Nanobody substitutions against a Luteibacter BrnT family toxin

Target, a BrnT family toxin from Luteibacter (the sequence may be one domain of it): MAIHFEWDETKALANKAKHGVSFRSALAVFLDAHALDRHDKGDHTEDRFVTLGLVQGYLLVVVYTLRHDAVRLISAREATRHEAIPYWKHRSIHARP

Starting binder, a nanobody (VHH): DVQLVESGGGLVQPGGSLRLSCAASESSPPAPARAWYRQGPGEQRELVAVIMFMDWMVYADSVKGRFTISRDNAKNMVYLLMSNLRPEDTAVYYCNRRGHQPWGQGTQVTVSS

Modelled complex:
């Protein structure tokens, strides 16, 4: 079964203007087995999730929701230095050399 | 954070099979991914398999074709079906959400002739 990705094109353009990250390029975050994940409890009407992962040498923070048969992107940006610390710590401990 | 409980380990001959189980405690928050890790004697803990939303799965090269990760959302369970086991698969196996603490006690798998 193929995963369907979707987003609001107006929000994607705003995200690119603000953060320099296209939603299409951000999709590769889900290919990083060493990505970190969390649930974002701030929106009670719809669960939001955050995945922090490496895309072509850039560490990205991607916020999304899960729909019936799709992953809907909300925002994508480069991780801060503080956010990068736990990613590289986890990867150095759990990746095979 | 919520601790996950691993079970189903044991002693098995090379070529054998085992199914490990990962139970979340009640009231566990939803997670977009769950992962199995293992730690062999004298080794660092390594990632083995990840199951993500809509059953997207990623495996370490050393277990591809032999291990299958799966989930039962109604029971809040994640499984690792291990087939064609080798002595090199001997390890304590852990289940966790990626980047979360604490770790459980794990479940020992021993593959020995």
């Amino acid at each position: 079964m193929a995963i369907h990705f979707e987003w609001d094109e107006t929000k994607a353009l705003a995200n690119k203007a603000k953060h320099g990250v296209s939603f299409r390029s951000a999709l590769a975050v889900f290919l990083d087995a060493h990505a970190l994940d969390r649930h974002d409890k701030g929106d009670h009407t719809e669960d939001r999730f955050v995945t922090l992962g490496l895309v072509q040498g850039y560490l990205l923070v991607v916020v999304y929701t899960l729909r019936h048969d799709a992953v809907r992107l909300i925002s994508a940006r480069e991780a801060t230095r503080h956010e990068a610390i736990p990613y590289w710590k986890h990867r150095s401990i759990h990746a095979r050399p | 954070d919520v601790q996950l409980v691993e079970s189903g380990g044991g002693l098995v001959q090379p070529g054998g099979s085992l199914r490990l189980s990962c139970a979340a405690s009640e009231s566990s928050p939803p997670a977009p991914a769950r992962a199995w890790y293992r730690q062999g004697p004298g080794e660092q803990r390594e990632l083995v398999a990840v199951i993500m939303f809509m059953d997207w799965m990623v495996y370490a090269d050393s277990v591809k074709g032999r291990f299958t990760i799966s989930r039962d959302n109604a029971k809040n369970m994640v499984y690792l079906l291990m087939s064609n086991l080798r002595p090199e698969d001997t390890a304590v196996y852990y289940c966790n959400r990626r980047g979360h603490q604490p770790w459980g006690q794990g479940t020992q798998v021993t593959v020995s002739s």

Structures and binding outcomes on this page were all computed, and none was measured. Residues are numbered sequentially along each chain, not by an antibody scheme.

1. The first candidate carried p.Ala31Arg/p.Met52Tyr/p.Asp55Gly, one substitution in CDR1 and two in CDR2. In the starting design, binder Ala31 and Asp55 had no lasting contact with the target, and Met52 only grazed target Phe30. Summary for p.Ala31Arg/p.Met52Tyr/p.Asp55Gly: a large predicted setback. The starting design remained the running best. The model could not place this variant reliably, so its contacts cannot be read and the cause stays open.

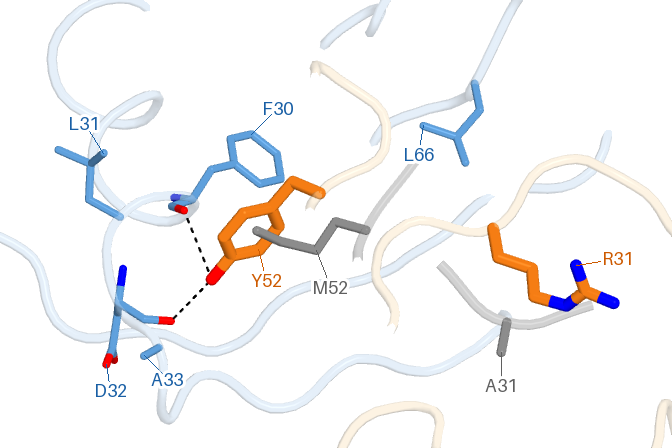
Close-up of p.Met52Tyr and p.Ala31Arg near target Phe30, Leu31, Asp32, Ala33 and Leu66, with old side chains gray, new ones orange and target residues blue. Each close-up shows one of several predicted models, with close polar atoms joined by dashes; the discussion ignores those that don't recur across predictions.

2. The next candidate was p.Pro30Ser/p.Phe53Leu/p.Met54Ser. Binder Pro30, in CDR1, lay against target His39 and Phe49. In CDR2, Phe53 covered target Phe30, Tyr64, Leu66 and Val71, while Met54 touched Ile3, Asp69, Ala70 and Val71. Judged against the running best, p.Pro30Ser/p.Phe53Leu/p.Met54Ser was predicted to confer greatly diminished binding to the target, and it was not carried forward. Ser30 merely grazed Phe49, Leu53 kept only Leu66, and Ser54 kept only Ile3. Binder His100 also lost its hydrogen bond to the backbone of target Asp37. Smaller side chains probably left hydrophobic target surface uncovered, though the three effects cannot be separated.

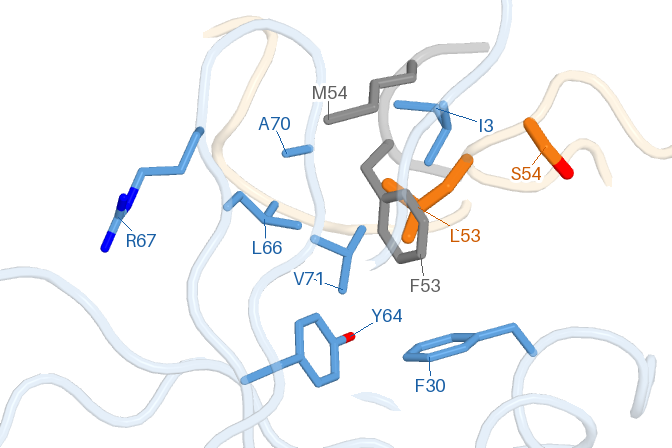
Close-up of p.Phe53Leu and p.Met54Ser near target Ile3, Phe30, Tyr64, Leu66, Arg67, Ala70 and Val71.

3. This candidate combined p.Pro30Arg/p.Ala33Asn/p.Met54Phe. Pro30 and Met54 had the contacts described above, and binder Ala33, in CDR1, only brushed target Asp37. The p.Pro30Arg/p.Ala33Asn/p.Met54Phe variant is predicted to show stronger binding than the running best, whose place it took. Arg30 still touched His39 but not Phe49. Asn33 touched Asp37 and hydrogen-bonded to Asp37 and Tyr64. Phe54 kept the contacts of Met54 and added His68. Nearby, binder Pro32 exchanged Asp37 for Leu66, and Phe53 gained Phe5. Asn33 probably helped by offering hydrogen bonds that Ala cannot, but no single substitution can be given the credit.

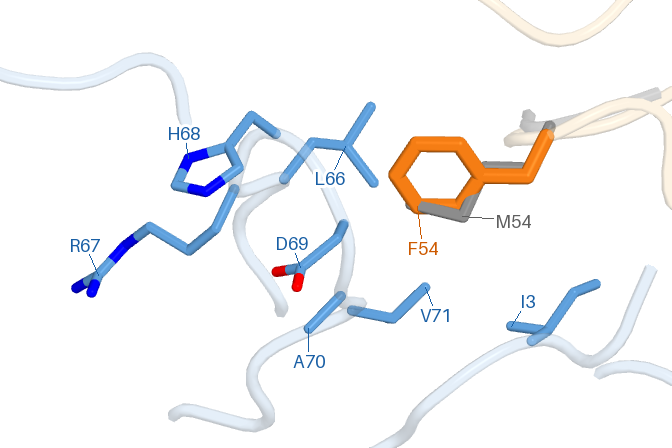
Close-up of p.Met54Phe near target Ile3, Leu66, Arg67, His68, Asp69, Ala70 and Val71.

4. The substitutions here were p.Asn33Ile/p.Arg98Leu. Asn33 held the hydrogen bonds just described. Binder Arg98, in CDR3, used its side chain to hydrogen-bond to the backbone of target Asp32, Ala33 and Ala35 and to form a salt bridge with Asp37. It also touched Ala35 and shared a backbone-to-backbone hydrogen bond with Asp37. With p.Asn33Ile/p.Arg98Leu, the binder likely ranks far below the running best, which stayed in place. No trustworthy pose emerged, so the new contacts are unknown. A plausible reason is that Ile and Leu, both nonpolar, cannot replace the side-chain hydrogen bonds or the salt bridge.

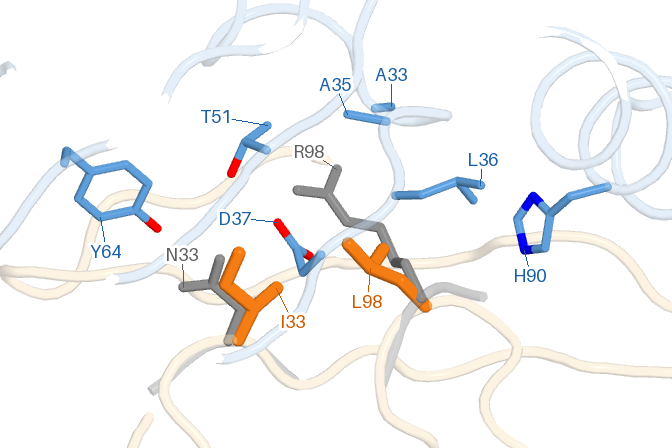
Close-up of p.Arg98Leu and p.Asn33Ile, the variant laid onto the earlier design's pose, near target Ala33, Ala35, Leu36, Asp37, Thr51, Tyr64 and His90.

5. A single substitution followed: p.Met52Tyr in CDR2, also part of the first candidate. Met52 still only skimmed target Phe30. Summary for p.Met52Tyr: a large setback, by prediction. The running best was unchanged. As the only substitution, it accounts for the predicted loss in this background. The binder's placement was too uncertain to show new contacts, and the old, weak contact does not explain so large an effect.

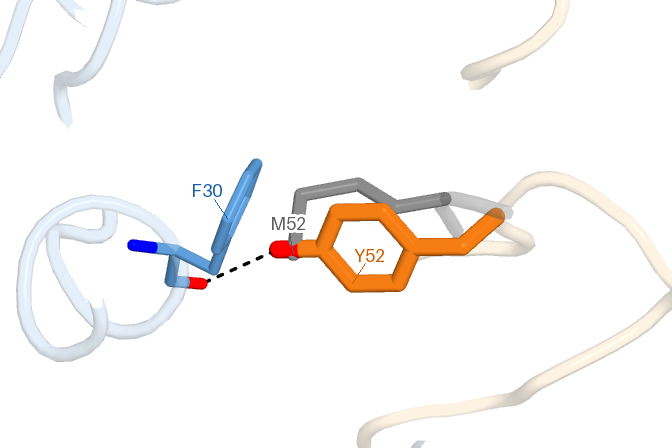
Close-up of p.Met52Tyr near target Phe30.

6. Three positions changed together in p.Asn33Thr/p.Met52Phe/p.Arg98Tyr. Before the change, Asn33 bonded to target Asp37 and Tyr64, Met52 grazed Phe30, and Arg98 held its salt bridge with Asp37 and its hydrogen bonds to the target backbone. Judged against the running best, p.Asn33Thr/p.Met52Phe/p.Arg98Tyr is expected to confer much diminished binding to the target, so nothing was carried forward. Again the modelled pose was not dependable enough to list contacts. Tyr98 has no positive charge with which to keep the salt bridge to Asp37, which may be part of the reason, but the other two substitutions could also have contributed.

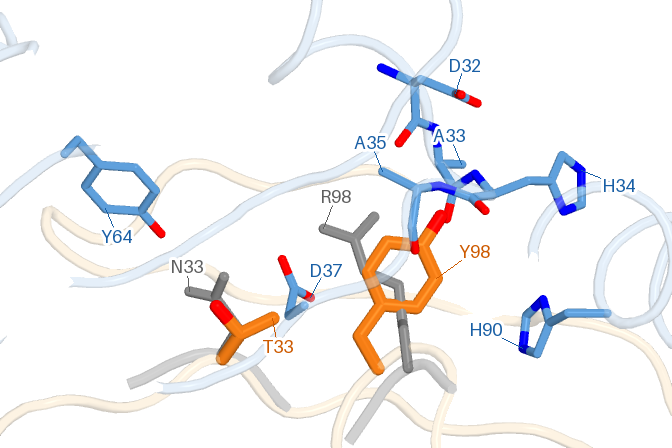
Close-up of p.Arg98Tyr and p.Asn33Thr, the variant laid onto the earlier design's pose, near target Asp32, Ala33, His34, Ala35, Asp37, Tyr64 and His90.

7. The candidate p.Phe53Leu tested one CDR2 position alone. In the running best, binder Phe53 touched target Ile3, Phe5, Phe30, Tyr64, Leu66 and Val71. The p.Phe53Leu variant is predicted to show far weaker binding than the running best, which was retained. Leu53 kept only Phe30 and Val71, and binder Leu47 lost Ala33 and His34. There were compensations elsewhere: binder Asp1 formed a salt bridge with target Lys41, and binder Arg38 no longer sat near the like-charged target Arg96. The smaller Leu probably covered too little of the hydrophobic surface here.

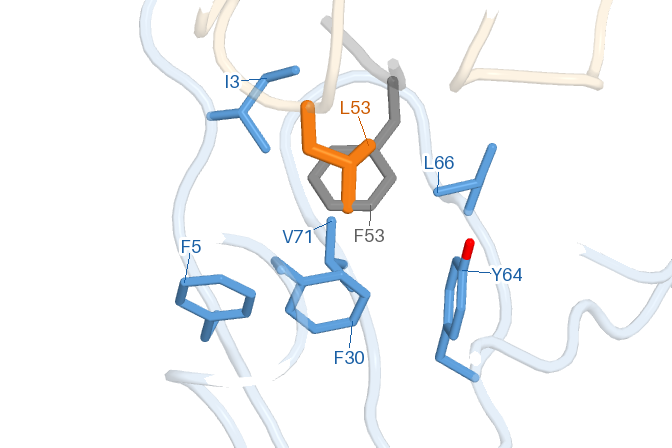
Close-up of p.Phe53Leu near target Ile3, Phe5, Phe30, Tyr64, Leu66 and Val71.

8. Next came p.Pro32Tyr/p.Trp56Phe, in CDR1 and CDR2. Binder Pro32 touched target Phe49 and Leu66. Trp56 touched Ile3, Phe5 and Leu31, and its side chain hydrogen-bonded to the backbone of Phe30. With p.Pro32Tyr/p.Trp56Phe, the binder likely ranks above the running best, and this version replaced it. Tyr32 kept Leu66 only. Phe56 touched Ile3, Phe30 and Leu31 without the hydrogen bond. Around them, binder Pro29 gained Phe49, Met52 made fuller contact with Phe30, and Val58 gained Leu31, while Phe53 lost Ile3. Phe56 probably suits its nonpolar neighbors, but the gain belongs to the pair.

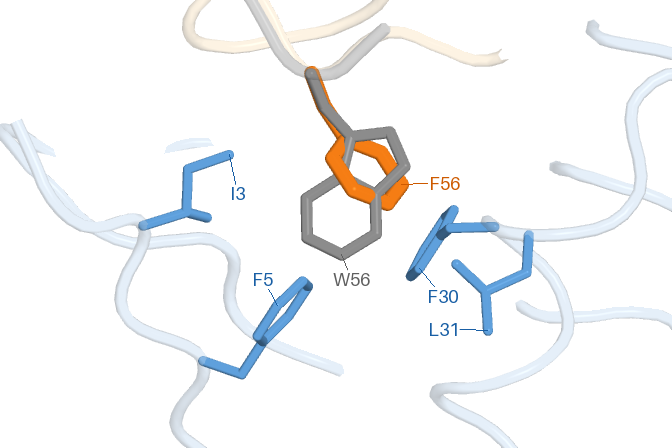
Close-up of p.Trp56Phe near target Ile3, Phe5, Phe30 and Leu31.

9. The pair p.Phe56Glu/p.Gly99Tyr altered CDR2 and CDR3. Phe56 lay against target Ile3, Phe30 and Leu31, whereas binder Gly99 made only slight contact with Leu36 and His90. Summary for p.Phe56Glu/p.Gly99Tyr: a large setback, as modelled. Neither substitution was kept. The predicted pose was too doubtful to read. Glu56 would put a negative charge among nonpolar residues, a likely penalty, while the share due to Tyr99 is unknown.

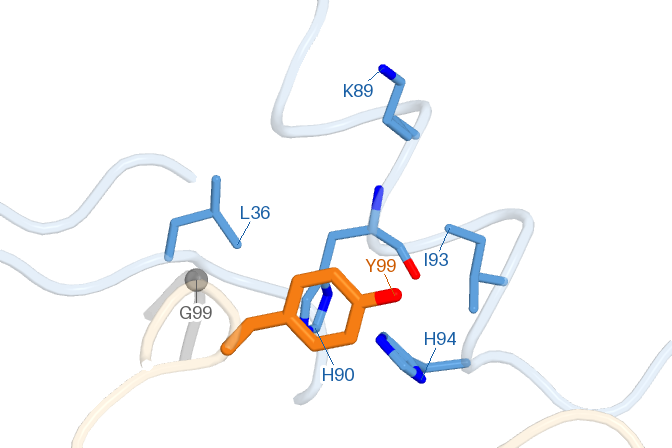
Close-up of p.Gly99Tyr, the variant laid onto the earlier design's pose, near target Leu36, Lys89, His90, Ile93 and His94.

10. Only the end of CDR2 changed in p.Val58Asn. Binder Val58 touched target Leu31 and Ala33. Judged against the running best, p.Val58Asn is expected to confer no real change in binding to the target, and the running best kept Val58. The side chain of Asn58 hydrogen-bonded to the backbone of Phe30 and still touched Ala33, but contact with Leu31 was gone. Binder Phe53 regained Ile3. The new polar contact may simply have offset the lost hydrophobic one.

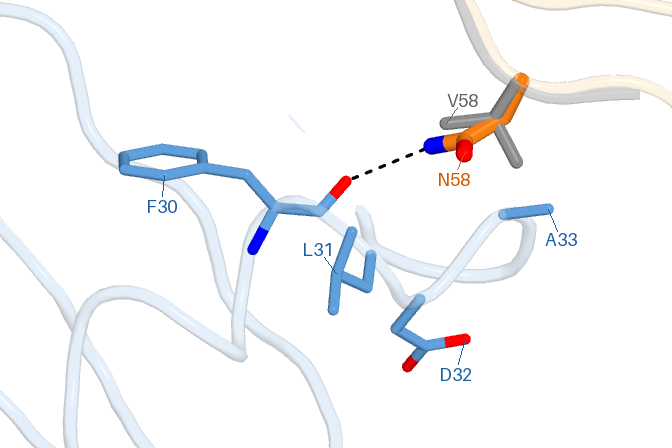
Close-up of p.Val58Asn near target Phe30, Leu31, Asp32 and Ala33.

11. This candidate joined p.Phe54Tyr/p.Phe56Ser/p.His100Gly. Binder Phe54 touched target Ile3, Asp69, Ala70 and Val71, and Phe56 touched Ile3, Phe30 and Leu31. In CDR3, the His100 side chain hydrogen-bonded to the backbone of Asp37. The p.Phe54Tyr/p.Phe56Ser/p.His100Gly variant is predicted to show much weaker binding than the running best, which was left as it was. The whole pose shifted. Tyr54 kept only Ile3, and neither Ser56 nor Gly100 held a lasting contact. Binder Asn33 lost its bond to Tyr64, Met52 lost Phe30, and Val58 lost Leu31. Small Ser56 probably could not fill in for Phe, though the three substitutions remain entangled.

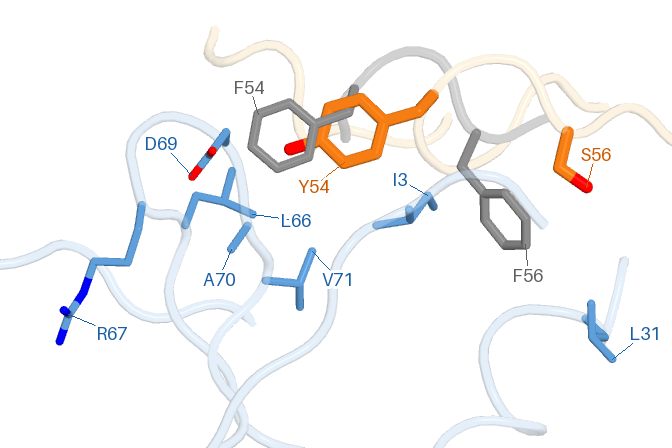
Close-up of p.Phe54Tyr and p.Phe56Ser near target Ile3, Leu31, Leu66, Arg67, Asp69, Ala70 and Val71.

12. The next set was p.Tyr32Trp/p.Asn33Leu/p.Met52Trp. Binder Tyr32 touched target Leu66, Asn33 touched Asp37 and hydrogen-bonded to Tyr64, and Met52 touched Phe30. With p.Tyr32Trp/p.Asn33Leu/p.Met52Trp, the binder likely ranks far below the running best, so the set was dropped. Trp32 had only marginal contact with Leu66. Leu33 still touched Asp37 but lost the bond to Tyr64. Trp52 kept Phe30 and added Tyr64, while binder Val58 lost Leu31. The nonpolar side chain of Leu33 cannot hydrogen-bond, which may have contributed.

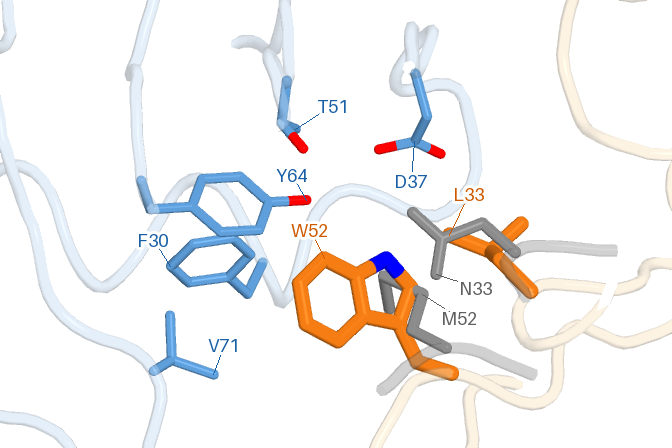
Close-up of p.Met52Trp and p.Asn33Leu near target Phe30, Asp37, Thr51, Tyr64 and Val71.

13. Here p.Met52Tyr returned as a lone substitution, now beside Tyr32 and Phe56 instead of the earlier Pro32 and Trp56. Met52 touched target Phe30. Summary for p.Met52Tyr: an improvement, by prediction, and the variant became the running best. Tyr52 still touched Phe30, and its side chain added a hydrogen bond to that residue's backbone. Binder Phe54 gained Phe5 and Phe30 but gave up Asp69 and Ala70. Tyr probably suits this spot by pairing an aromatic ring with a polar group. Its opposite result in candidate 5 suggests that the background matters, though whether Tyr32 or Phe56 made the difference was not isolated.

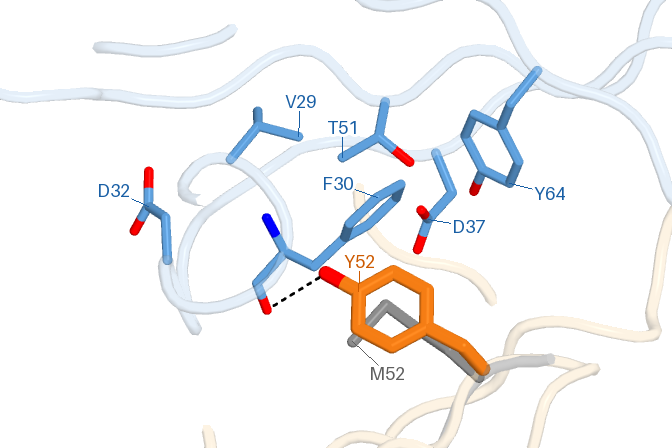
Close-up of p.Met52Tyr near target Val29, Phe30, Asp32, Asp37, Thr51 and Tyr64.

14. Two CDR1 positions without lasting target contacts were altered in p.Ser28Ile/p.Ala31Arg. Judged against the running best, p.Ser28Ile/p.Ala31Arg is predicted to confer greatly diminished binding to the target, and the running best stood. Ile28 still found no lasting partner. Arg31 formed a salt bridge with target Asp47 and touched Phe49. Binder Asn33 gained a hydrogen bond to Asp37, and Val50 gained Ala33. Against this, binder Pro29 lost His39, Asp47 and Phe49. Those losses may matter, but the contacts do not clearly explain so large a drop.

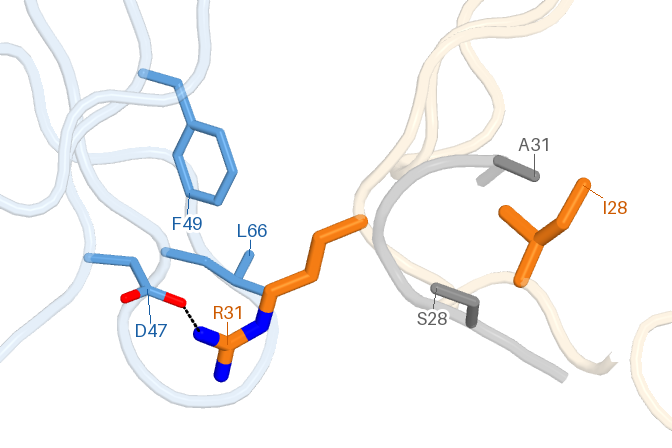
Close-up of p.Ala31Arg and p.Ser28Ile, the old binder laid onto the new pose, near target Asp47, Phe49 and Leu66.

15. The candidate p.Phe53Ile returned to CDR2. Binder Phe53 now touched target Phe49, Tyr64 and Leu66. The p.Phe53Ile variant is predicted to show binding about on par with the running best, which kept Phe53. Ile53 held on to Phe49 and Leu66 but lost Tyr64, and binder Tyr32 lost Phe49. Ile is hydrophobic too, which may be why little changed. Yet Leu, equally nonpolar, fared far worse in candidate 7, in an earlier background, so hydrophobicity alone does not settle this position.

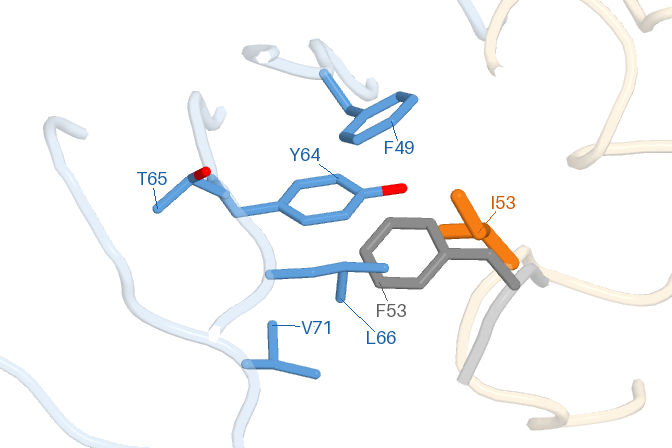
Close-up of p.Phe53Ile near target Phe49, Tyr64, Thr65, Leu66 and Val71.

16. Neighboring CDR2 residues changed in p.Tyr52Phe/p.Phe53Leu. Tyr52 touched target Phe30 and hydrogen-bonded through its side chain to that residue's backbone, while Phe53 touched Phe49, Tyr64 and Leu66. With p.Tyr52Phe/p.Phe53Leu, the binder likely ranks far below the running best, which carried on unchanged. The model gave no pose firm enough for reading contacts. Phe52 lacks the hydroxyl group of Tyr and so cannot keep the side-chain hydrogen bond, a likely part of the loss, but Leu53 may be equally to blame.

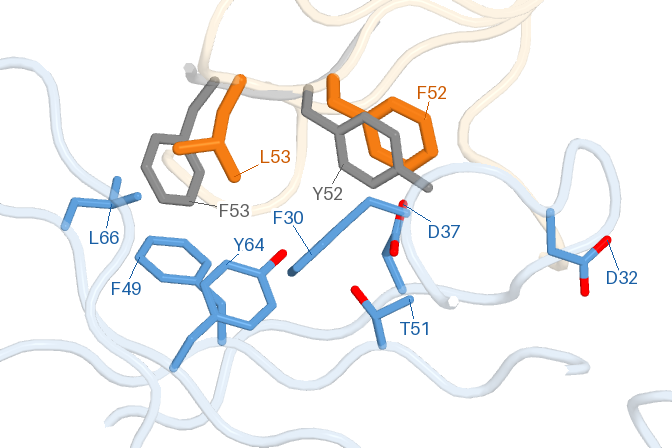
Close-up of p.Tyr52Phe and p.Phe53Leu near target Phe30, Asp32, Asp37, Phe49, Thr51, Tyr64 and Leu66.

17. This candidate brought together p.Asn33Asp/p.Phe53Glu/p.Asp55Ile. Asn33 touched target Asp37 and hydrogen-bonded to Tyr64, Phe53 touched Phe49, Tyr64 and Leu66, and Asp55 had no lasting contact. Summary for p.Asn33Asp/p.Phe53Glu/p.Asp55Ile: a large setback, according to the model's prediction. The running best stood. With the binder's position unresolved, new contacts cannot be given. Asp33 would probably be repelled by the like-charged target Asp37, but the contributions of the three substitutions cannot be told apart.

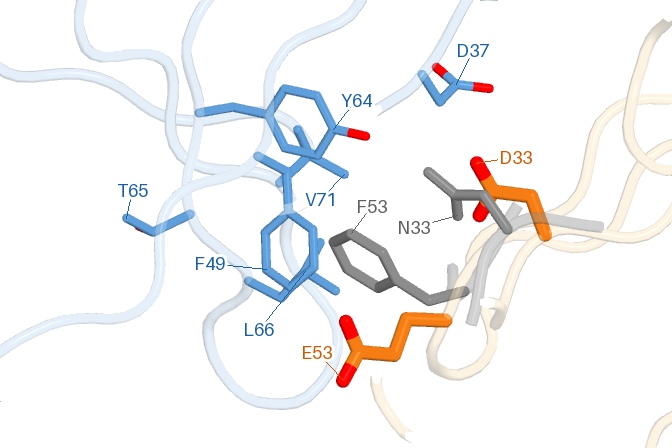
Close-up of p.Phe53Glu and p.Asn33Asp near target Asp37, Phe49, Tyr64, Thr65, Leu66 and Val71.

The overall best was candidate 13, which differs from the start by p.Pro30Arg/p.Pro32Tyr/p.Ala33Asn/p.Met52Tyr/p.Met54Phe/p.Trp56Phe and is predicted to bind far better than it: DVQLVESGGGLVQPGGSLRLSCAASESSPRAYNRAWYRQGPGEQRELVAVIYFFDFMVYADSVKGRFTISRDNAKNMVYLLMSNLRPEDTAVYYCNRRGHQPWGQGTQVTVSS

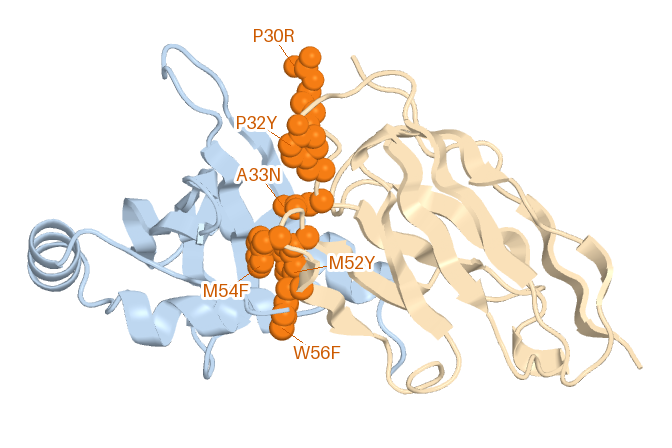
The whole final complex, with the target pale blue, the binder pale orange and the side chains that differ from the start shown as orange spheres.

For this target, the predictions favor a hydrophobic, largely aromatic CDR2. Binder positions 53, 54 and 56 face a surface that includes target Ile3, Phe5, Phe30, Leu31, Phe49, Tyr64, Leu66 and Val71. Phe served at all three. At 53, Ile was tolerated but Leu alone was costly in an earlier background. Ser at 54 or 56 and Glu at 53 or 56 appeared only in losing combinations, so avoiding them is sensible but not proven. Position 52 favors Tyr only in the later background, and position 58 accepts Val or Asn.

Around target Asp37, the predictions favor Asn at position 33 and keeping Arg98 and His100. Every replacement tried at these positions after Asn33 was in place came in a losing combination, so their separate costs are unknown. Nonpolar or acidic side chains look poorly suited to position 33, and uncharged ones to position 98. Arg30 and Tyr32 came in with winning combinations, without separate proof of their value. Arg31 failed in both combinations that included it, even when it gained a salt bridge.

The framework residues Tyr37, Arg45, Glu46, Leu47 and Trp103 meet target His90, His94, Arg96 and Ala33 in the final model. They were never varied, so keeping them is the cautious choice. The broader lesson is to retest a substitution when its neighbors change, and not to count a new contact as a gain by itself.